Biochemist: Which surface of the target does this antibody Fv cover?

Structural biologist: Mostly two helices and the loop between them, on a Candidatus Gottesmanbacteria protein annotated as "Plasmid stabilization system". Every structure and effect on binding here is computed, not measured.

Biochemist: The target sequence is: MFRIVLRNNAKKFLQKLSRDQYLRFSTALHKLSVDPTGGDVKKLRGDLPGAYRLRVGKWRVLFIRKDDERCIDIITIEKRGDIY

The starting Fv is: VH: QVQLVQSGAEVKKPGASVKVSCKASGYTFIEYEYSWVRQAPGQGIEWMGWITDLLSRSNYAQKVQGRVTMTTDRSTSTAYMDLRSLRSDDTAVYYCARSRVIPDPDSDDLSGLNVWGQGTTVTVSS VL: DVVMTQSPLSLPVTLGQPASISCRSSQSLVNSYGTIQLNWFQQRPGQSPRRLIYKVSNRSSGVPDRFSGSGSGTDFTLKISRVEAEDVGFYYCMQSVNHPFTFGGGTKVEIK

Computed backbone of the complex, before any changes:
């Protein structure tokens, strides 16, 4: 399994969730840790090498995949309408 | 086998602190959240708070907010509850219990508290 | 917080007779998946609580079929069809719709 590491913005987001939403993200992040290509995952083009996004409902989870360290570094979670 | 084993009984004076451990075995530690409750002699069950390692999330009951810290150690599959500034009315049996936070292919049981520790008696007396 | 109200507080019963415990919630216990998150726990003297029933009516593994749960809306019932001596103890309802999980005040079941 890949280790999940949460940056502060992602932690703050997760602290505010209702239990139903918390369970949705718990499920999605666990699936990501087992298979980082699973689910609604897309590689991002830009300045951050190894950056991906995972869609969870109306939200997107931005992460760096570090295969050598077997680590998924969760940068932030934000509404999908913020794509620009 | 699936179990939660808690640390032994504690006798404390007012103003001291206590740290209770809850060691999980027989399952994957990070797939669950861990609740702490307590039960004073002859009283009902009082929820104190909960924590999950996977999501780095914890929440505490208002009555103990500021005096309690809950932590986890995934390398030892152990949850901890640290209660500070003890008073005589903190005398209780303290329990940990787990709740699944990831769907099991064989079960949709996310209703919680399906396995309990054996309890830890904490006595606070002057 | 969701308030859970149990009745009766004390329930003396005769061995072999049925027993019934009521629980009322201050608000809906339906989660966003459409399931009702009402649970029942048994605590025998000197023991940890154990879960008997989850999602209103589902028996946990190893729970005898003399225990059954029912209810709708905000009103729920735990029934024991034929009380046995080992059923003595405290019974609690609990909601798990959202944190904090909250318990009813408990019902003491004892033999007359």
């Amino acid at each position: 399994m890949f280790r999940i590491v949460l940056r502060n913005n992602a932690k703050k987001f997760l602290q505010k969730l209702s239990r139903d939403q918390y369970l949705r993200f718990s499920t999605a992040l666990h699936k990501l840790s087992v298979d980082p290509t699973g689910g609604d995952v897309k590689k991002l083009r830009g300045d951050l090498p190894g950056a991906y996004r995972l869609r969870v409902g109306k939200w997107r989870v931005l992460f760096i995949r570090k295969d050598d360290e077997r680590c998924i570094d969760i940068i932030t979670i934000e509404k999908r309408g913020d794509i620009y | 086998q699936v179990q939660l084993v808690q640390s032994g009984a504690e006798v404390k004076k007012p103003g001291a602190s206590v740290k209770v451990s809850c060691k999980a075995s027989g399952y994957t530690f990070i797939e669950y959240e861990y609740s702490w409750v307590r039960q004073a002699p002859g009283q009902g069950i009082e929820w104190m708070g909960w924590i999950t390692d996977l999501l780095s999330r914890s929440n505490y009951a208002q009555k103990v907010q500021g005096r309690v810290t809950m932590t986890t150690d995934r390398s030892t599959s152990t949850a901890y509850m640290d209660l500070r500034s003890l008073r005589s009315d903190d005398t209780a049996v303290y329990y940990c219990a787990r709740s699944r936070v990831i769907p099991d292919p064989d079960s949709d049981d996310l209703s919680g508290l399906n396995v309990w520790g054996q309890g830890t008696t904490v006595t606070v007396s002057s | 917080d969701v308030v859970m109200t149990q009745s009766p507080l004390s329930l003396p019963v005769t061995l072999g007779q049925p027993a019934s415990i009521s629980c009322r919630s201050s608000q809906s216990l339906v989660n966003s998946y459409g399931t009702i998150q009402l649970n029942w726990f048994q605590q025998r003297p000197g023991q940890s609580p154990r879960r008997l029933i989850y999602k209103v009516s589902n028996r946990s593994s190893g729970v005898p079929d003399r225990f059954s749960g029912s209810g709708s809306g905000t009103d729920f019932t735990l029934k024991i069809s034929r009380v046995e001596a080992e059923d003595v103890g405290f019974y609690y309802c609990m909601q798990s719709v959202n944190h904090p999980f909250t318990f009813g005040g408990g019902t003491k079941v004892e033999i007359k």

Structural biologist: Numbering is sequential along each chain. Binder residues carry HC or LC, for heavy or light chain, and unlabelled residues are the target's. Each variant is compared with the reference, the best design so far.

Biochemist: True or false: HC V101→L and the starting design bind about equally.

Structural biologist: False; the variant is predicted to bind better and becomes the reference. In CDR-H3, valine touches Y22, L23 and S26, with a backbone hydrogen bond to S26. Leucine keeps only the packing on Y22 and S26, and two contacts elsewhere go. It may fit the helix better, but the contacts don't explain the gain.

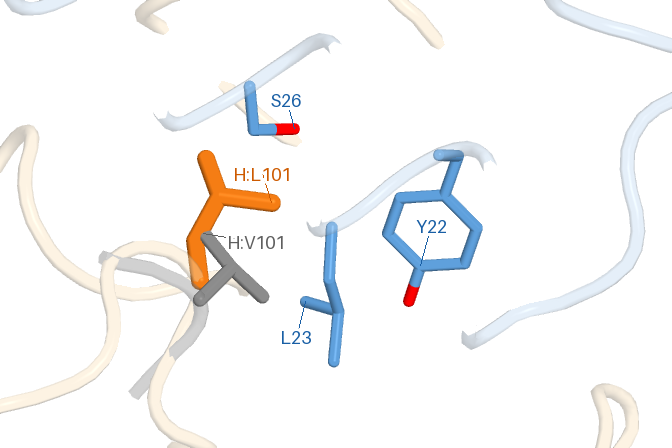
HC V101→L beside Y22, L23 and S26, with the old side chain gray, the new one orange and target residues blue. Throughout, dashed lines are the polar contacts of just the one model drawn; the text goes by what most predictions agree on, which may be fewer bonds.

Biochemist: Weaker or stronger with LC S32→Y?

Structural biologist: Far weaker, by prediction. This CDR-L1 serine hydrogen-bonds to both the backbone and side chain of D20. With tyrosine, no reliable complex emerges; the ring probably cannot place its hydroxyl so close in.

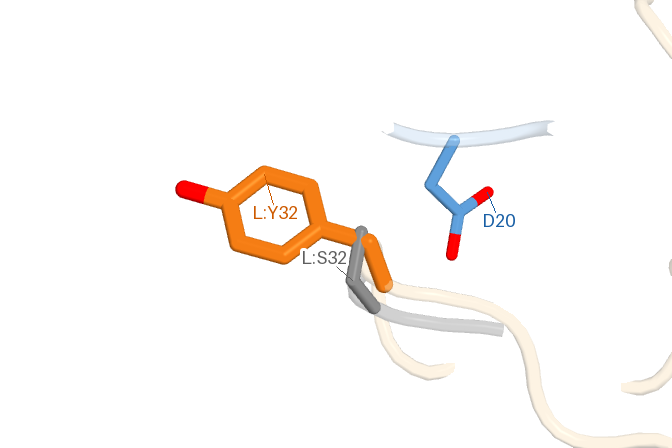
LC S32→Y near D20, overlaid on the reference pose.

Biochemist: What does LC V97→S do to binding?

Structural biologist: It is predicted to weaken it sharply, leaving the pose uncertain. The valine only grazes R19, so contacts explain little. It might help shape CDR-L3.

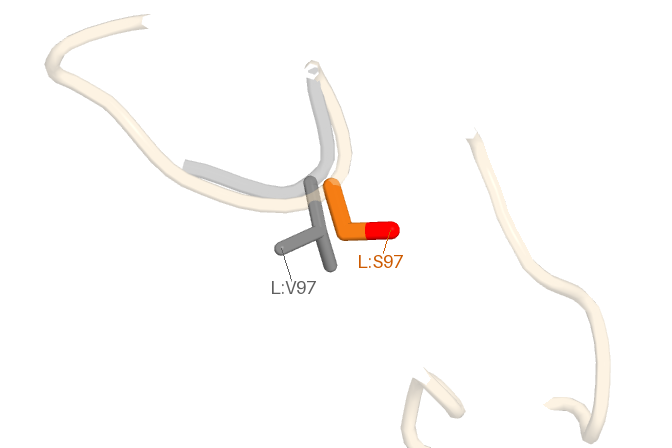
LC V97→S overlaid on the reference pose, with no target residue close enough to draw.

Biochemist: Suppose someone swaps in LC S32→P. An upgrade?

Structural biologist: No, a steep predicted downgrade, with no dependable pose. Proline has neither a hydroxyl nor a backbone NH to offer D20. Together with tyrosine, it suggests this spot needs a small hydrogen-bond donor.

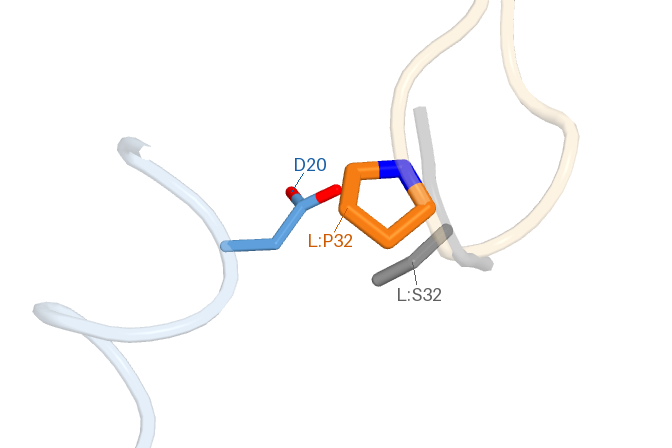
LC S32→P near D20, overlaid on the reference pose.

Biochemist: HC L101→F binds about as well as the reference. True or false?

Structural biologist: False; it is expected to bind far worse. Leucine rests against Y22 and S26, whereas phenylalanine yields no trustworthy placement. The space seems to suit a flexible aliphatic chain better than a broad ring.

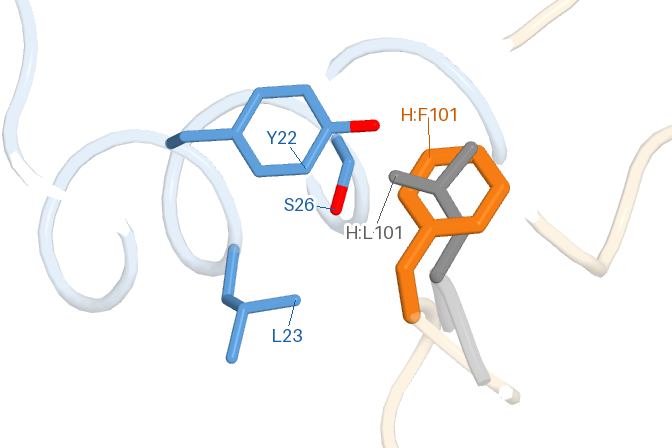
HC L101→F beside Y22, L23 and S26.

Biochemist: Is LC Y33→S weaker or stronger?

Structural biologist: Stronger in the prediction, so it is the new reference. Tyrosine hardly reaches D20, while serine hydrogen-bonds to its backbone and side chain. LC H99 loses its packing on Y22, but two neighbouring serines holding the aspartate plausibly outweigh that.

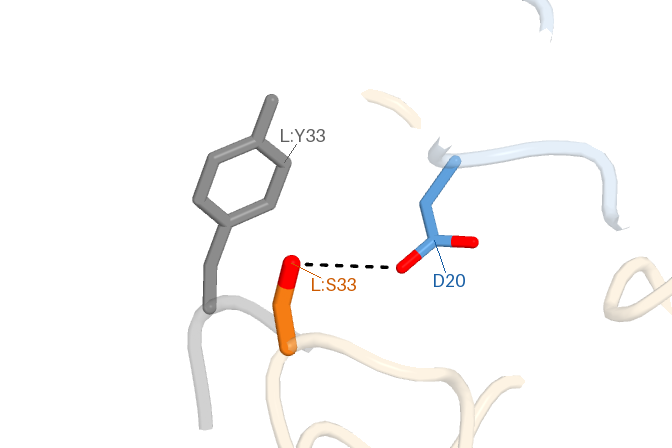
LC Y33→S next to D20.

Biochemist: What do HC E33→W and LC S33→R do together?

Structural biologist: They greatly weaken predicted binding, and the Fv finds no convincing pose. In the reference, HC E33 in CDR-H1 forms a salt bridge with R19, and LC S33 bonds to D20. Both polar partners give way to bulky residues, so either mutation could be responsible.

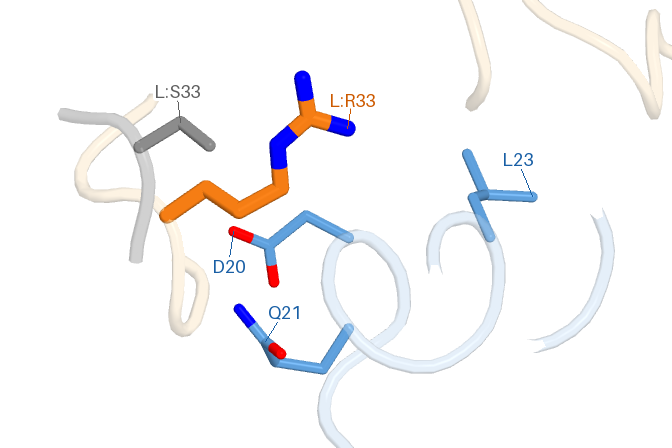
LC S33→R near D20, Q21 and L23, overlaid on the reference pose.

Biochemist: Would HC S56→I with HC I102→V be an upgrade?

Structural biologist: No, a predicted downgrade. In CDR-H2, HC S56 skims I4, and isoleucine merely skims R3 as well. In CDR-H3, HC I102 packs on S26 and H30, and valine keeps only H30. The HC E33 salt bridge disappears, and HC R57 shifts from L6 to Q15. This pair alone cannot apportion the loss.

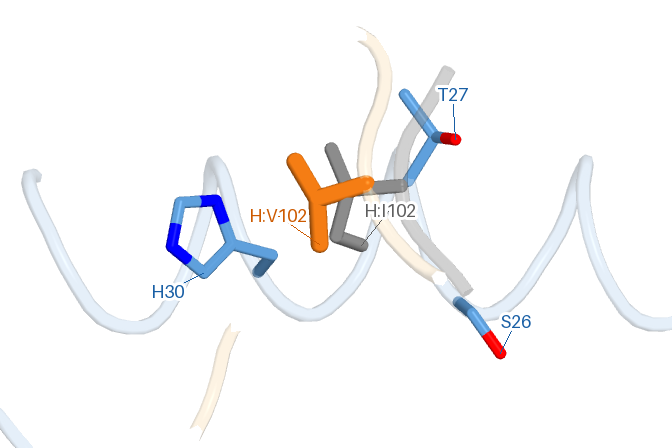
HC I102→V beside S26, T27 and H30.

Biochemist: True or false: HC L54→H binds about like the reference.

Structural biologist: False; modelled binding is much worse. This CDR-H2 leucine packs on H30. Histidine does too, and adds a hydrogen bond to its backbone. Elsewhere, HC P103 gains T27, but HC R57 trades L6 for Q15 and HC R100 loses its backbone bond to R19. Perhaps the polar ring shifts the whole fit.

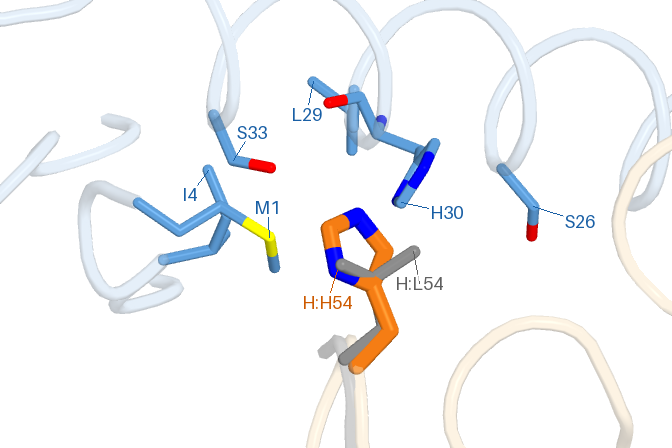
HC L54→H among M1, I4, S26, L29, H30 and S33.

Biochemist: Weaker or stronger with HC I102→D?

Structural biologist: Much weaker, as computed, with no settled pose. Isoleucine lies against S26 and H30, and a carboxylate there would probably shed water without enough compensation.

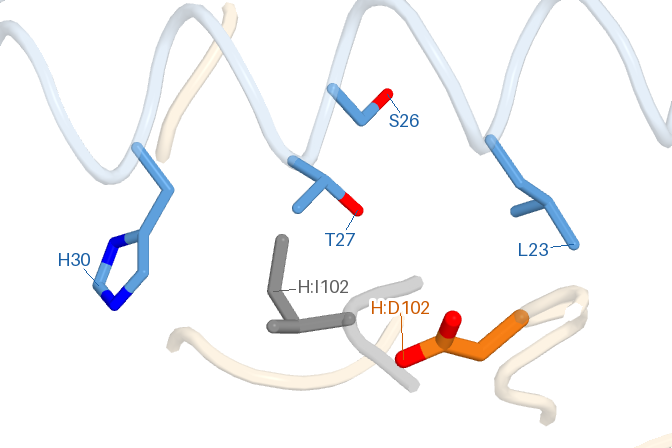
HC I102→D near L23, S26, T27 and H30, overlaid on the reference pose.

Biochemist: What does LC F101→T do?

Structural biologist: It cuts predicted binding severely. The CDR-L3 phenylalanine packs on R19, while threonine makes no lasting contact. Arginine's flat, charged head pairs well with aromatic rings, which may be what is missing.

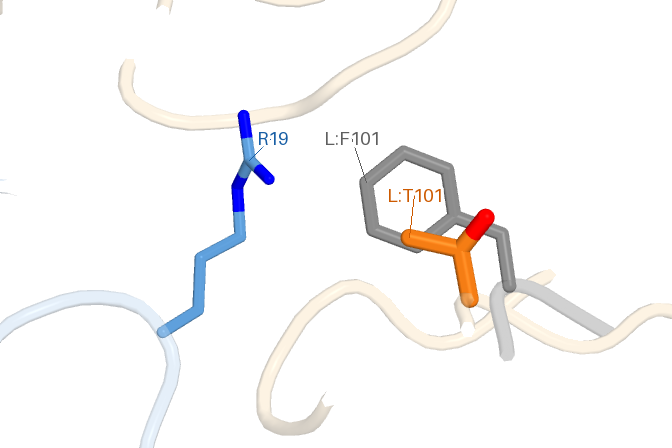
LC F101→T next to R19.

Biochemist: Suppose we take HC S111→Q. Is that an upgrade?

Structural biologist: No, a large predicted downgrade, and the pose becomes unreliable. This CDR-H3 serine only brushes R19, so its contacts don't account for the drop.

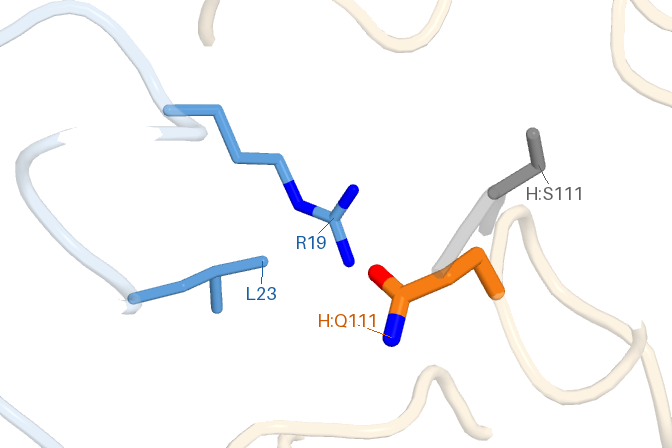
HC S111→Q near R19 and L23, overlaid on the reference pose.

Biochemist: HC I102→V by itself binds about as well as the reference. True or false?

Structural biologist: True, the predictions are about equal, and the reference stays. Valine keeps H30 and gives up S26, while HC L101 gains a backbone bond to S26 and HC P103 packs on L23. The earlier pair's loss therefore points to HC S56→I, alone or in combination.

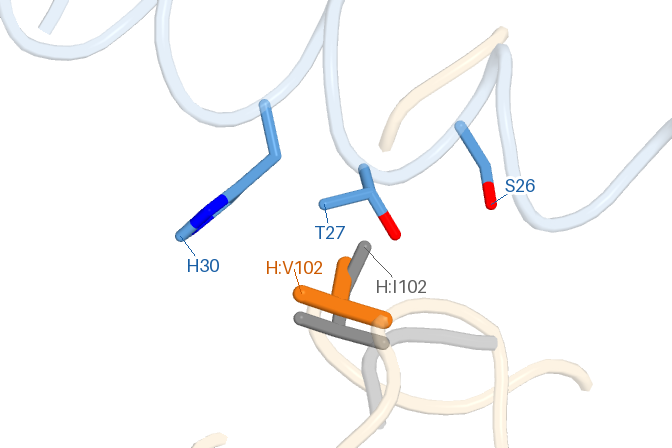
HC I102→V, as a single mutation, beside S26, T27 and H30.

Biochemist: Is HC E33→D weaker or stronger?

Structural biologist: Far weaker, the model says. Glutamate forms the salt bridge with R19, but aspartate holds no stable contact. The HC R100 bond to R19 also goes, and HC R57 moves from L6 to Q15. The charge is unchanged, so reach seems to matter.

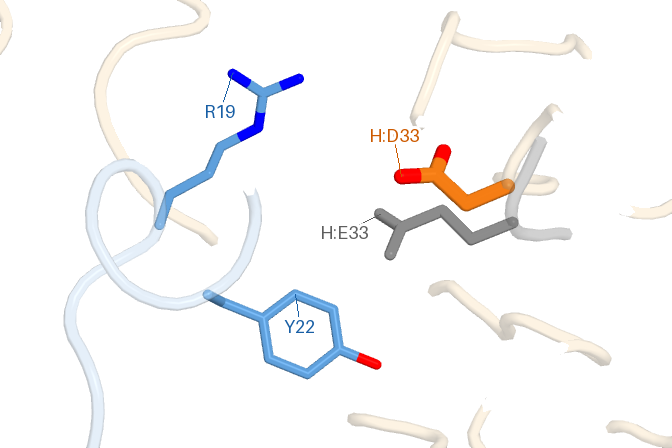
HC E33→D near R19 and Y22.

Biochemist: What do HC R57→Q and HC L110→Y do to binding?

Structural biologist: They strengthen it in the model, and both enter the reference. In CDR-H2, glutamine retains arginine's packing on L6 and L14, packs on Y22, and hydrogen-bonds to Y22 and the K11 backbone. In CDR-H3, tyrosine keeps leucine's backbone bond to R19 but loses L23. HC L55 also gains I4. A neutral amide may suit this partly nonpolar patch, but neither mutation is tested alone.

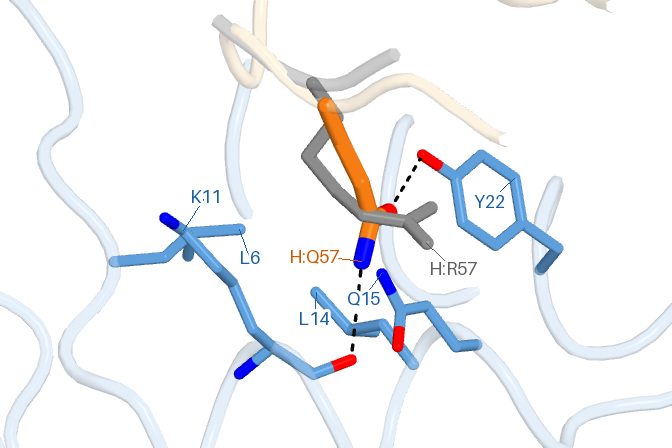
HC R57→Q among L6, K11, L14, Q15 and Y22.

Biochemist: Would swapping in HC S99→K be an upgrade?

Structural biologist: No, predicted binding falls steeply, with no credible pose. This CDR-H3 serine sits just within reach of R19. Lysine could crowd that arginine and repel its charge.

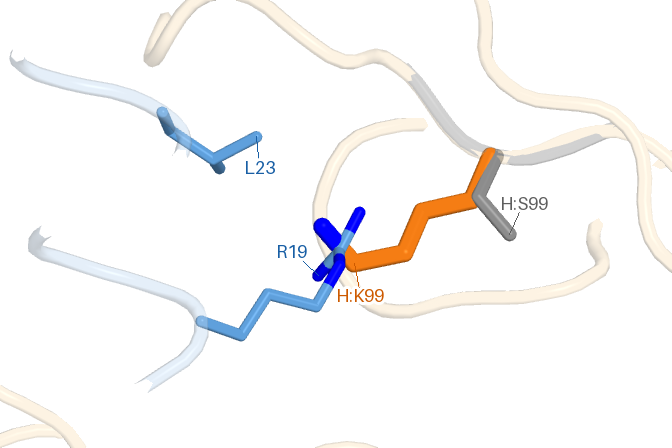
HC S99→K near R19 and L23, overlaid on the reference pose.

Biochemist: True or false: HC S111→Q with HC G112→D binds about like the reference.

Structural biologist: True, about equally by prediction, so neither is kept. Both original residues graze R19. Glutamine makes no persistent contact, while aspartate forms a salt bridge with it. HC P103 and HC Y110 gain L23, but HC Y110 loses its bond to R19, HC T52 loses Y22 and HC L55 loses I4. The bridge may offset the glutamine's earlier cost, though the reference has changed since then.

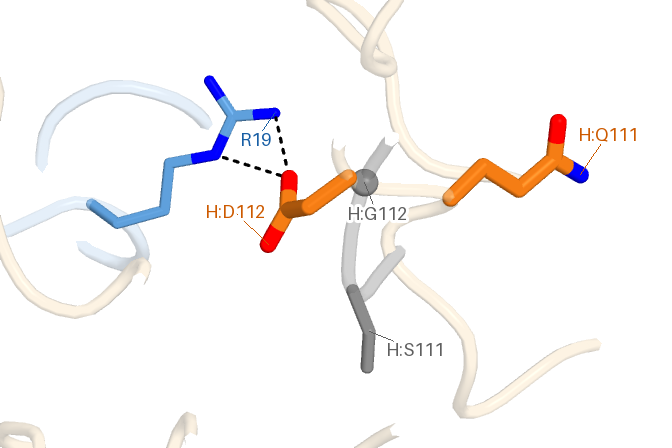
HC G112→D and HC S111→Q near R19.

Biochemist: Weaker or stronger with HC T52→E?

Structural biologist: Stronger, as predicted, and it is kept. In CDR-H2, threonine packs on Y22, whereas glutamate hydrogen-bonds to it. HC L101 regains its backbone bond to S26, and HC P103 and HC Y110 pack on L23. HC Q57 loses its bonds to Y22 and K11, and LC H99 leaves R19. A carboxylate may simply be the better partner for the tyrosine hydroxyl.

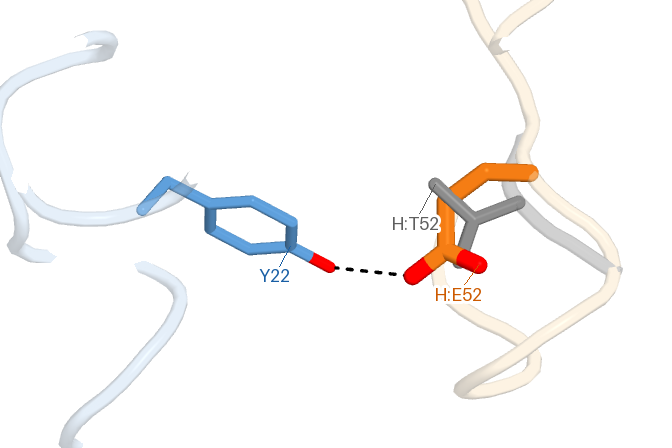
HC T52→E next to Y22.

Biochemist: Which design is best overall?

Structural biologist: That one, carrying HC T52→E, HC R57→Q, HC V101→L, HC L110→Y and LC Y33→S. It is predicted to bind far better than the start, with a confidently modelled interface.

Its sequence is: VH: QVQLVQSGAEVKKPGASVKVSCKASGYTFIEYEYSWVRQAPGQGIEWMGWIEDLLSQSNYAQKVQGRVTMTTDRSTSTAYMDLRSLRSDDTAVYYCARSRLIPDPDSDDYSGLNVWGQGTTVTVSS VL: DVVMTQSPLSLPVTLGQPASISCRSSQSLVNSSGTIQLNWFQQRPGQSPRRLIYKVSNRSSGVPDRFSGSGSGTDFTLKISRVEAEDVGFYYCMQSVNHPFTFGGGTKVEIK

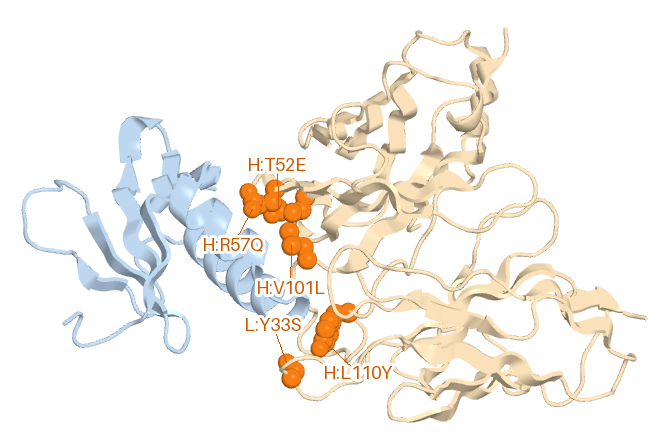
The final complex, with the target pale blue, the binder pale orange and side chains that differ from the start as orange spheres.

Biochemist: So what does this target want from a binder?

Structural biologist: The predictions favor surrounding R19 with a full-length acid at HC E33, an aromatic ring at LC F101, and backbone bonds from HC R100 and HC Y110. D20 prefers small hydroxyls at LC S32 and LC S33. Y22 takes a hydrogen-bond acceptor at HC E52, with packing from HC W50, HC L55 and HC Q57. Along the helix through S26 and H30, they favor medium aliphatic side chains: HC L54, HC L101, and HC I102 or valine.

They disfavor bulk or proline beside D20, a shortened acid or an added positive charge near R19, and rings or a carboxylate at those aliphatic positions. Even lightly touching residues such as LC V97 look risky to change, and an extra hydrogen bond does not guarantee better predicted binding.